A binder to this site has to cover a patch of greasy side chains while accommodating the serines, lysines and arginine around it. The target is an anti-sigma factor antagonist from Chlamydiota, possibly a single domain of it, and the binder is a nanobody. Nothing here is measured: structures and binding effects alike are computational predictions.

Target sequence: MGVGLRIELEEVEQRVILRIDGRIDAASAPILDRKINSLIDEQHTHLILDFTRTDYLSSAGMRVLLSAIKKLKPQKGGVVLFGASEEVLEVIRMAGFDKIFRIYSSEKEALQHQSPSK

Starting nanobody: QVQLVESGGGVVQTGDSLMLSCTVSGHTSSVETTGWFRQTPRKQREFVAAIIPLVDFAIYGNSVKGRFTVSRDNAKNMVYLRMNSLKPEDTAVYFCAVKLTLLGNIKGPENWNYWGQGTQVTVSS

Co-folded model of the target and the binder:
């Protein structure tokens, strides 16, 4: 089996949302990493990740998210997640990362707490 | 292989401060989590503190929060634990450790891969 991850970009209320579908594992994490870095290069400082259809989050995927946070901090940016399942949330909480990411239950909440990227 | 060597343990009085150091050598990466556990006789190792790489975010056990500070100097391959307001209950062997994966329960010693030999801290009444 090849890579089970698709990422679509959608602009909502002048914000870009990364809609993630599938598994973020060692094989697919580079896809997420490249997409995130492209957005950072285009001066997006506030990344919004839709985890509604995210099936799995590996250590490699977590590292991609931490790297994004590191890159965005000097620009006063950050990474926001919404829609994660209880299984994925528990992975994040057990690893101790629940206060490193801003995590919301819904798209509406995530958009209320984020300024437009441009 | 990763090797960990703790130093800075000793005997101190209640209320004192002490700083532990840990030299981390061998093949490691900047994304590995480092931290501290402690152990008293006949008990399992208790989580004390960890520092998450890349973002240098610190996580503490409930019993030490507000009193202890973990920090890291990547250029020197060093991890530190500053222990303030020490109490007799802090008496233990303190271990430096490395967790290779970012996943798994950070407070569970079974999820940590490499351990130092430990340094004794004794806090007198």

Numbering runs sequentially along each chain and follows no antibody scheme. Every change is in the binder, and each mutant is built from and compared with the incumbent, the best design so far.

## Positions 31 and 104

Does changing valine 31 to glycine and glycine 104 to isoleucine damage predicted binding? It does, severely. Val31 in CDR1 only grazes target Arg63, and Gly104 in CDR3 grazes target Met94 and Ala95, yet the mutant has no reliable placement. Such light contacts do not explain the loss.

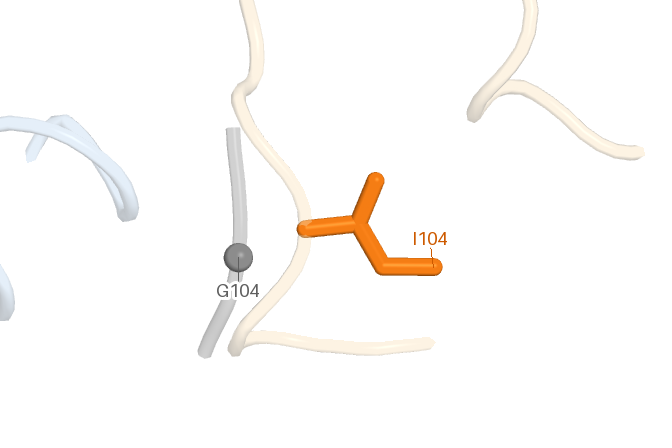
Glycine 104 to isoleucine, with the old side chain gray and the new orange; target residues, blue in close-ups, are too distant to be drawn here. Dashes in these pictures mark polar contacts in a single prediction; the text follows the consensus of the predictions, so the two can differ.

## Positions 101, 105 and 106

What is the verdict on threonine 101 to histidine, with asparagine 105 and isoleucine 106 both to tryptophan? A hindrance to predicted binding. These CDR3 tryptophans keep the contacts with target Met94 and Ala95, and Trp106 adds Gly96 and another hydrogen bond to Met94. But His101 loses threonine's hydrogen bond to target Ser59, and CDR2 lets go of target Ile69 and Ile100, which may outweigh the gains.

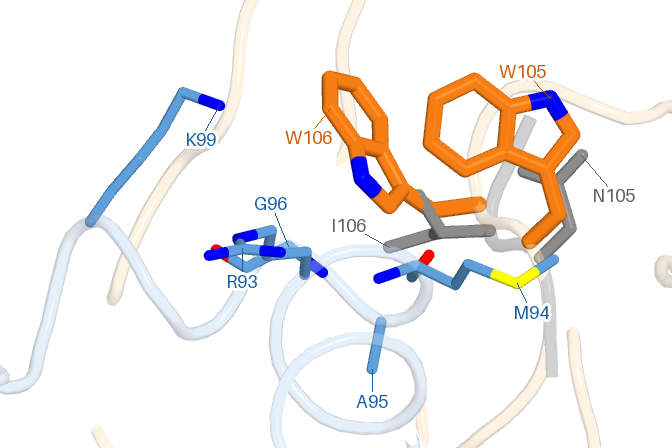
Asparagine 105 and isoleucine 106 to tryptophan, near target Met94, Ala95 and Gly96.

## Positions 52, 102 and 106

Is binding expected to be better or worse after isoleucine 52 to threonine, leucine 102 to isoleucine and isoleucine 106 to phenylalanine? Far worse. No dependable pose emerges. Ile52 in CDR2 normally meets target Phe97 and Ile100, Leu102 in CDR3 nestles among target Met62, Arg63, Leu66 and Phe97, and Ile106 rests on target Ala95. With all three altered, blame cannot be divided.

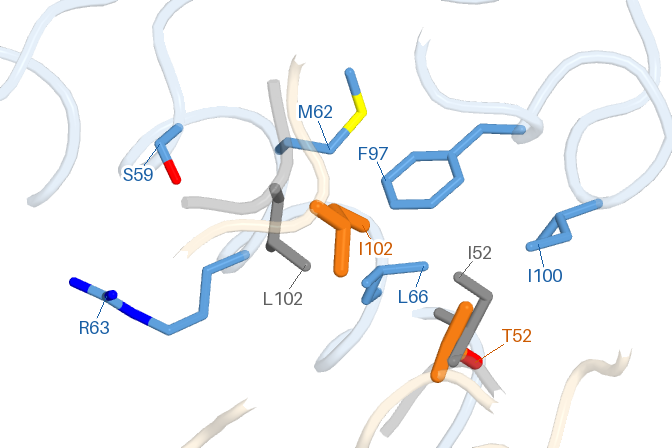
Leucine 102 to isoleucine and isoleucine 52 to threonine, laid onto the earlier pose near target Met62, Leu66, Phe97 and Ile100.

## Positions 103 and 104

How does changing both leucine 103 and glycine 104 to glutamine rate for predicted affinity? Strongly affinity-reducing. The binder sits differently: position 103 leaves target Ser58 and Ser59 for Tyr56, and Gln104 finds no lasting partner. Two long polar side chains may fit this stretch of CDR3 poorly.

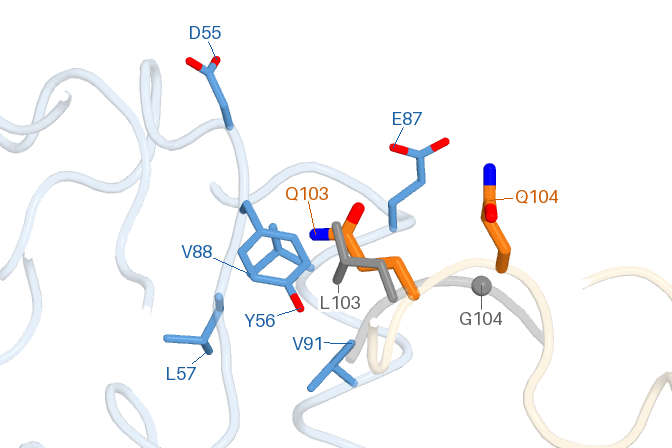
Leucine 103 and glycine 104 to glutamine, with the old binder laid onto the new pose near target Tyr56, Leu57 and Val91.

## Position 33

Does threonine 33 to phenylalanine harm predicted binding? It doesn't; binding improves, and this mutant becomes the incumbent. Thr33 in CDR1 has no consistent contact, whereas phenylalanine reaches target Phe97, plausibly burying more nonpolar surface. Binder Leu103 also gains target Val91, although Thr101 loses its hydrogen bond to target Ser59.

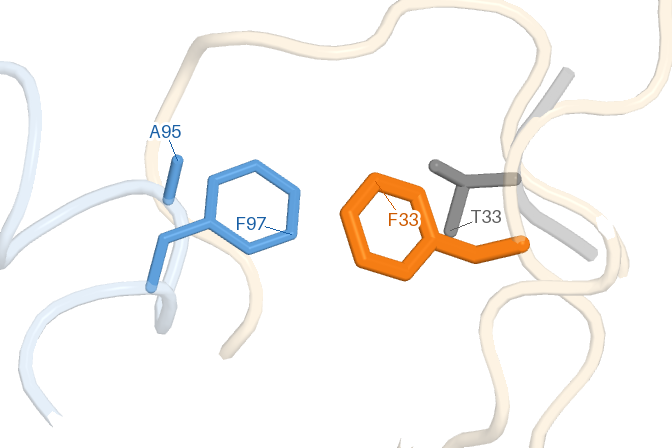
Threonine 33 to phenylalanine, beside target Ala95 and Phe97.

## Position 106

Is isoleucine 106 to valine a help, a hindrance or neither? A major hindrance, by prediction. Ile106 leans on target Ala95 and makes a backbone-to-backbone hydrogen bond with target Met94; with valine, the complex cannot be placed with confidence. The missing carbon may supply packing that steadies this backbone pairing.

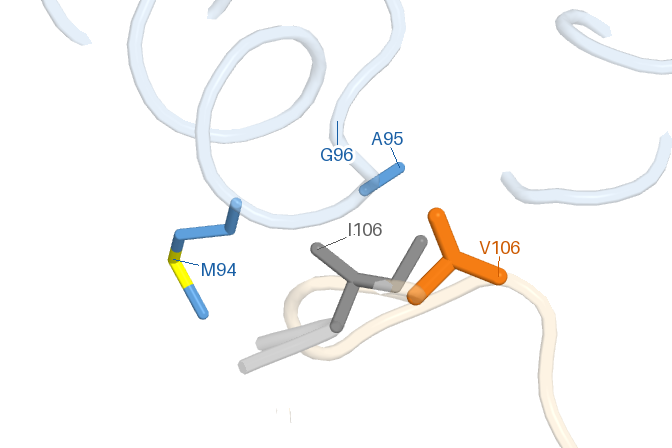
Isoleucine 106 to valine, beside target Met94, Ala95 and Gly96.

## Position 105

Would the binder fare better or worse after asparagine 105 to valine? Much worse, the prediction says. Both side chains lie against target Met94, and the only lost contact is between binder Val55 and target Ile100. That hardly explains so large a drop.

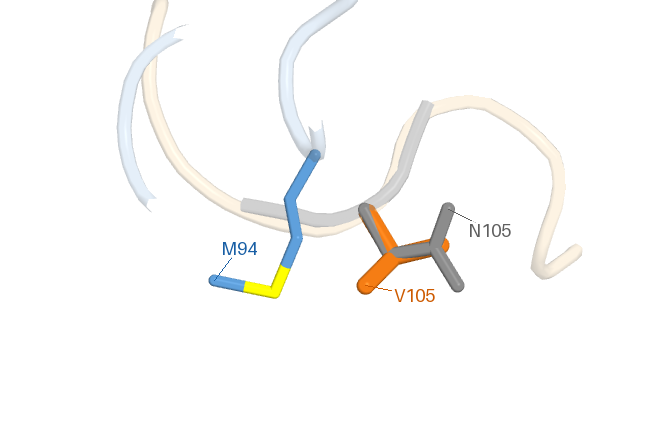
Asparagine 105 to valine, next to target Met94.

## Position 55

Does valine 55 to methionine count as enhancing, reducing or neutral for computed affinity? Sharply reducing. Val55 in CDR2 touches target Leu66 and Ile100, and its backbone hydrogen-bonds to target Lys73. Methionine instead meets target Ser59, Met62 and Phe97 in a different pose, suggesting that the original arrangement cannot house the longer chain.

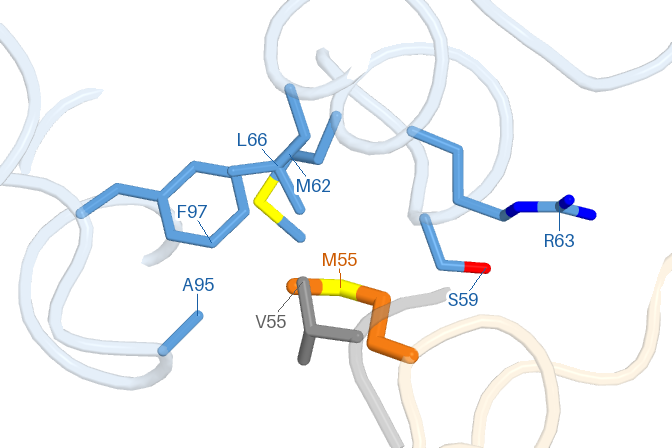
Valine 55 to methionine, with the old binder laid onto the new pose near target Ser59, Met62 and Phe97.

## Positions 33 and 103

Do phenylalanine 33 to isoleucine and leucine 103 to valine weaken modelled binding? They don't; it improves, and both carry forward. Ile33 only brushes target Phe97, while Val103 keeps target Ser59 and Val91 but gives up Ser58 and Met62. Elsewhere, binder Phe57 gains target Phe97, Leu54 gains target Arg63, and Thr101 regains its bond to Ser59. Smaller side chains may let their neighbours settle, though neither change earns the credit alone.

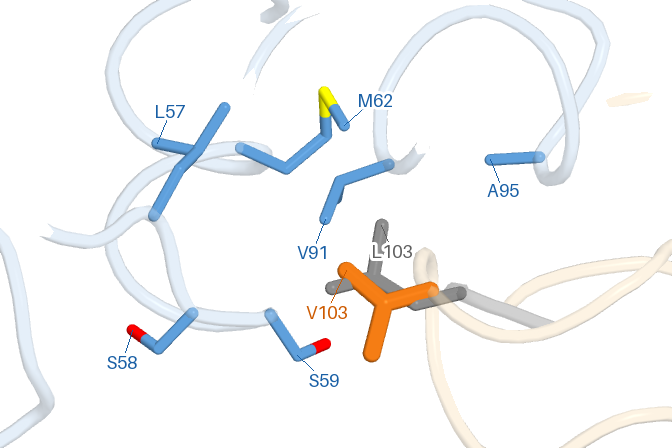
Leucine 103 to valine, among target Ser58, Ser59, Met62 and Val91.

## Position 32

What is the verdict on glutamate 32 to methionine? A hindrance to expected binding. Glu32 in CDR1 forms a salt bridge with target Arg63, whereas uncharged methionine makes no stable contact. Losing that charge pair is the likely cost.

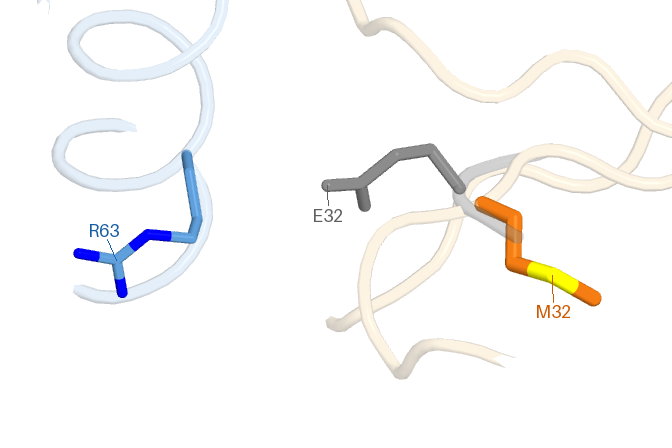
Glutamate 32 to methionine, near target Arg63.

## Positions 54 and 102

Is predicted binding better or worse after leucine 54 to methionine and leucine 102 to arginine? Far worse. Both leucines lie against target Arg63 and Leu66, and the mutant has no trustworthy pose. Arginine would put a positive charge among greasy residues and beside Arg63, a plausible cause, though Met54 may contribute.

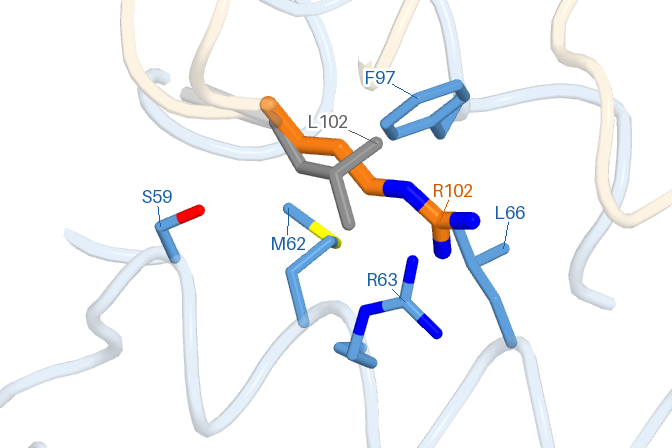
Leucine 102 to arginine, laid onto the earlier pose among target Met62, Arg63, Leu66 and Phe97.

## Positions 57 and 102

How would you categorise phenylalanine 57 to serine with leucine 102 to valine? Strongly affinity-reducing, by prediction. Phe57 in CDR2 covers target Phe97 and Ile100, while serine merely skims Lys73 and Ile100. Val102 retains leucine's packing partners but loses the backbone hydrogen bond to target Ser59. Either loss could matter.

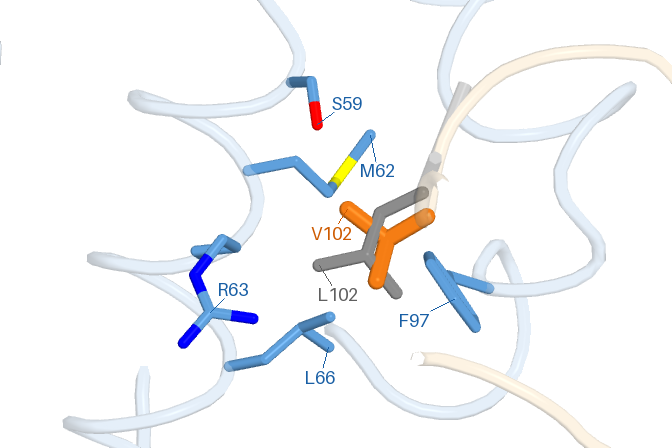
Leucine 102 to valine, among target Ser59, Met62, Arg63, Leu66 and Phe97.

## Positions 53 and 103

Do proline 53 to valine and valine 103 to leucine damage computed binding? They do, badly. Position 53 in CDR2 holds no contact either way, and Leu103 trades target Val91 for Ser58. Binder Val55 and Phe57 lose target Ile100 and Phe97, respectively. Leucine serves at 103 in earlier incumbents, so proline's shaping of CDR2 may be part of the explanation.

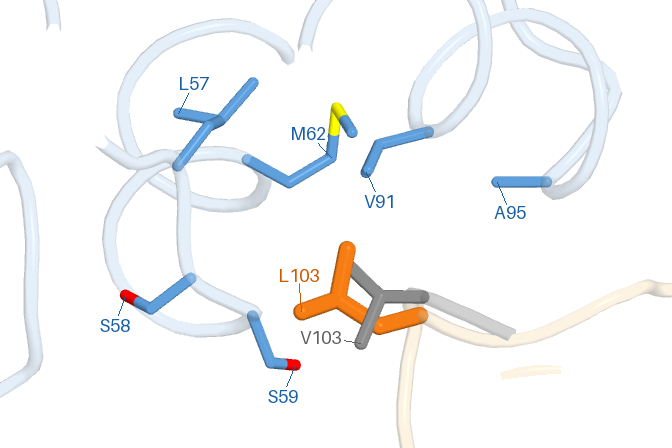
Valine 103 to leucine, near target Ser58, Ser59 and Val91.

## Positions 52 and 101

Are isoleucine 52 to leucine and threonine 101 to asparagine a help or a hindrance? A large predicted hindrance. Leu52 still meets target Phe97, but binder Phe57 no longer does, and Asn101 drops the hydrogen bond to target Ser59. An earlier mutant improves despite losing that bond, so disturbed packing may also count.

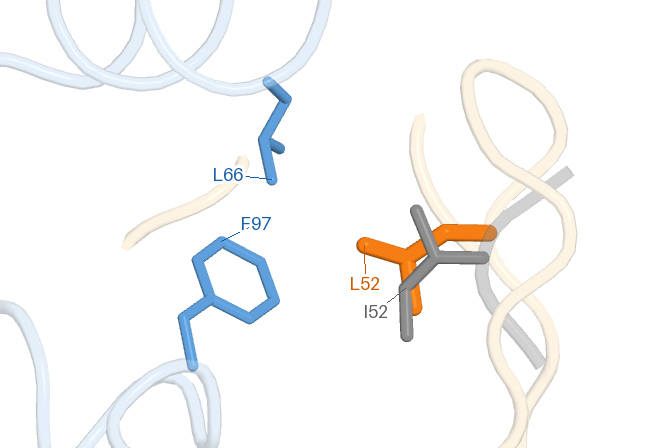
Isoleucine 52 to leucine, beside target Leu66 and Phe97.

## Positions 33, 52 and 107

Is modelled binding better or worse after isoleucine 33 to phenylalanine, isoleucine 52 to valine and lysine 107 to alanine? Better, and all three join the incumbent. Phe33 restores firm contact with target Phe97, which Val52 also retains, perhaps while leaving the rings more room. Position 107 in CDR3 has no steady partner before or after. The individual contributions are unresolved.

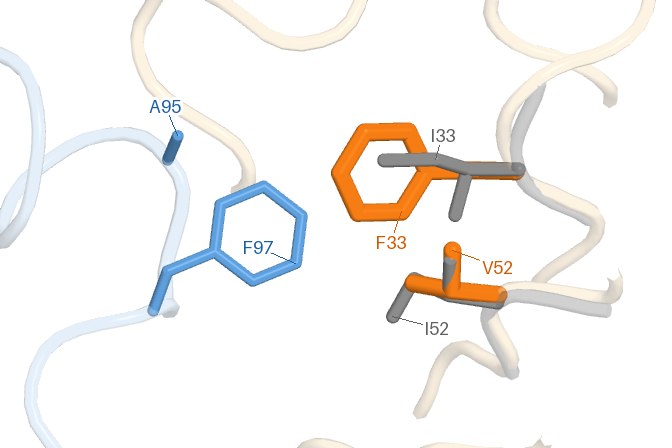
Isoleucine 33 to phenylalanine and isoleucine 52 to valine, near target Ala95 and Phe97.

## Position 102

Is leucine 102 to isoleucine enhancing, reducing or neutral for predicted affinity? Heavily reducing. Isoleucine keeps target Ser59, Met62 and Arg63 but misses Leu66 and Phe97, and the hydrogen bonds from binder positions 101 and 102 to Ser59 vanish. The side chains are isomers, so shape is the likely cause: branching next to the backbone seems to fit poorly here.

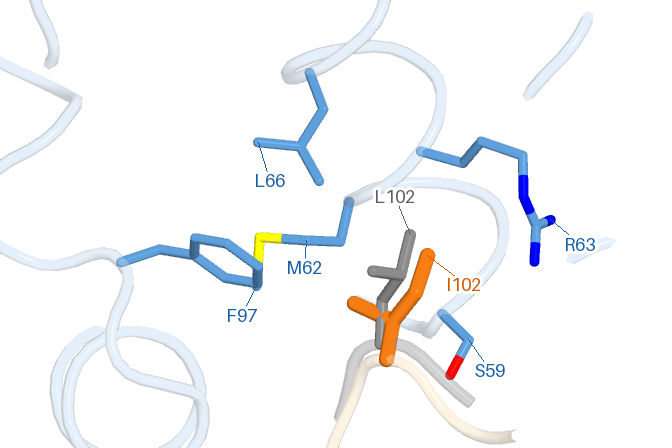
Leucine 102 to isoleucine, among target Ser59, Met62, Arg63, Leu66 and Phe97.

## What this target wants

The best design carries threonine 33 to phenylalanine, isoleucine 52 to valine, leucine 103 to valine and lysine 107 to alanine. Its modelled interface is confident, and it is predicted to bind far better than the start.

Final nanobody: QVQLVESGGGVVQTGDSLMLSCTVSGHTSSVEFTGWFRQTPRKQREFVAAIVPLVDFAIYGNSVKGRFTVSRDNAKNMVYLRMNSLKPEDTAVYFCAVKLTLVGNIAGPENWNYWGQGTQVTVSS

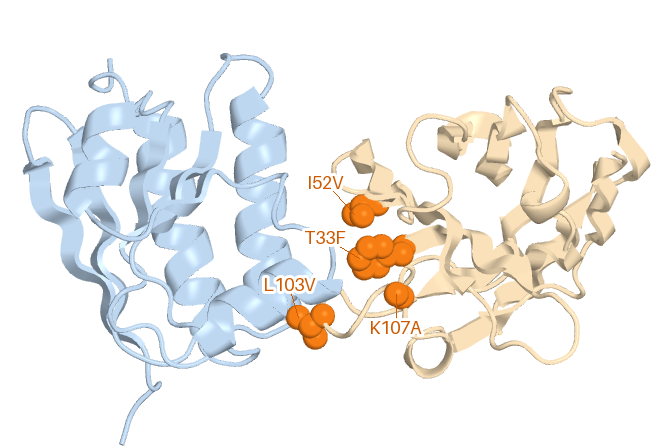
The final complex, with the target pale blue, the binder pale orange and side chains that differ from the start as orange spheres.

The predictions favor surrounding target Phe97 with nonpolar side chains: the binder's Phe33, Val52, Phe57 and Leu102. Leu102 appears central, also reaching target Met62, Arg63 and Leu66, and every mutant replacing it fares far worse. Binder Leu54 and Val55 cover target Leu66, compact Val103 meets target Val91, and Ile106 rests on target Ala95.

Around this core, they favor an acid at binder position 32 facing target Arg63, hydrogen bonds from Thr101 and the Leu102 backbone to target Ser59, and backbone pairing between Ile106 and target Met94. They argue against lengthening Val55, shortening Ile106, or putting valine at 105 or isoleucine at 102; less certainly, they discourage replacing Pro53 or Gly104. Being greasy is apparently not enough here without the matching shape.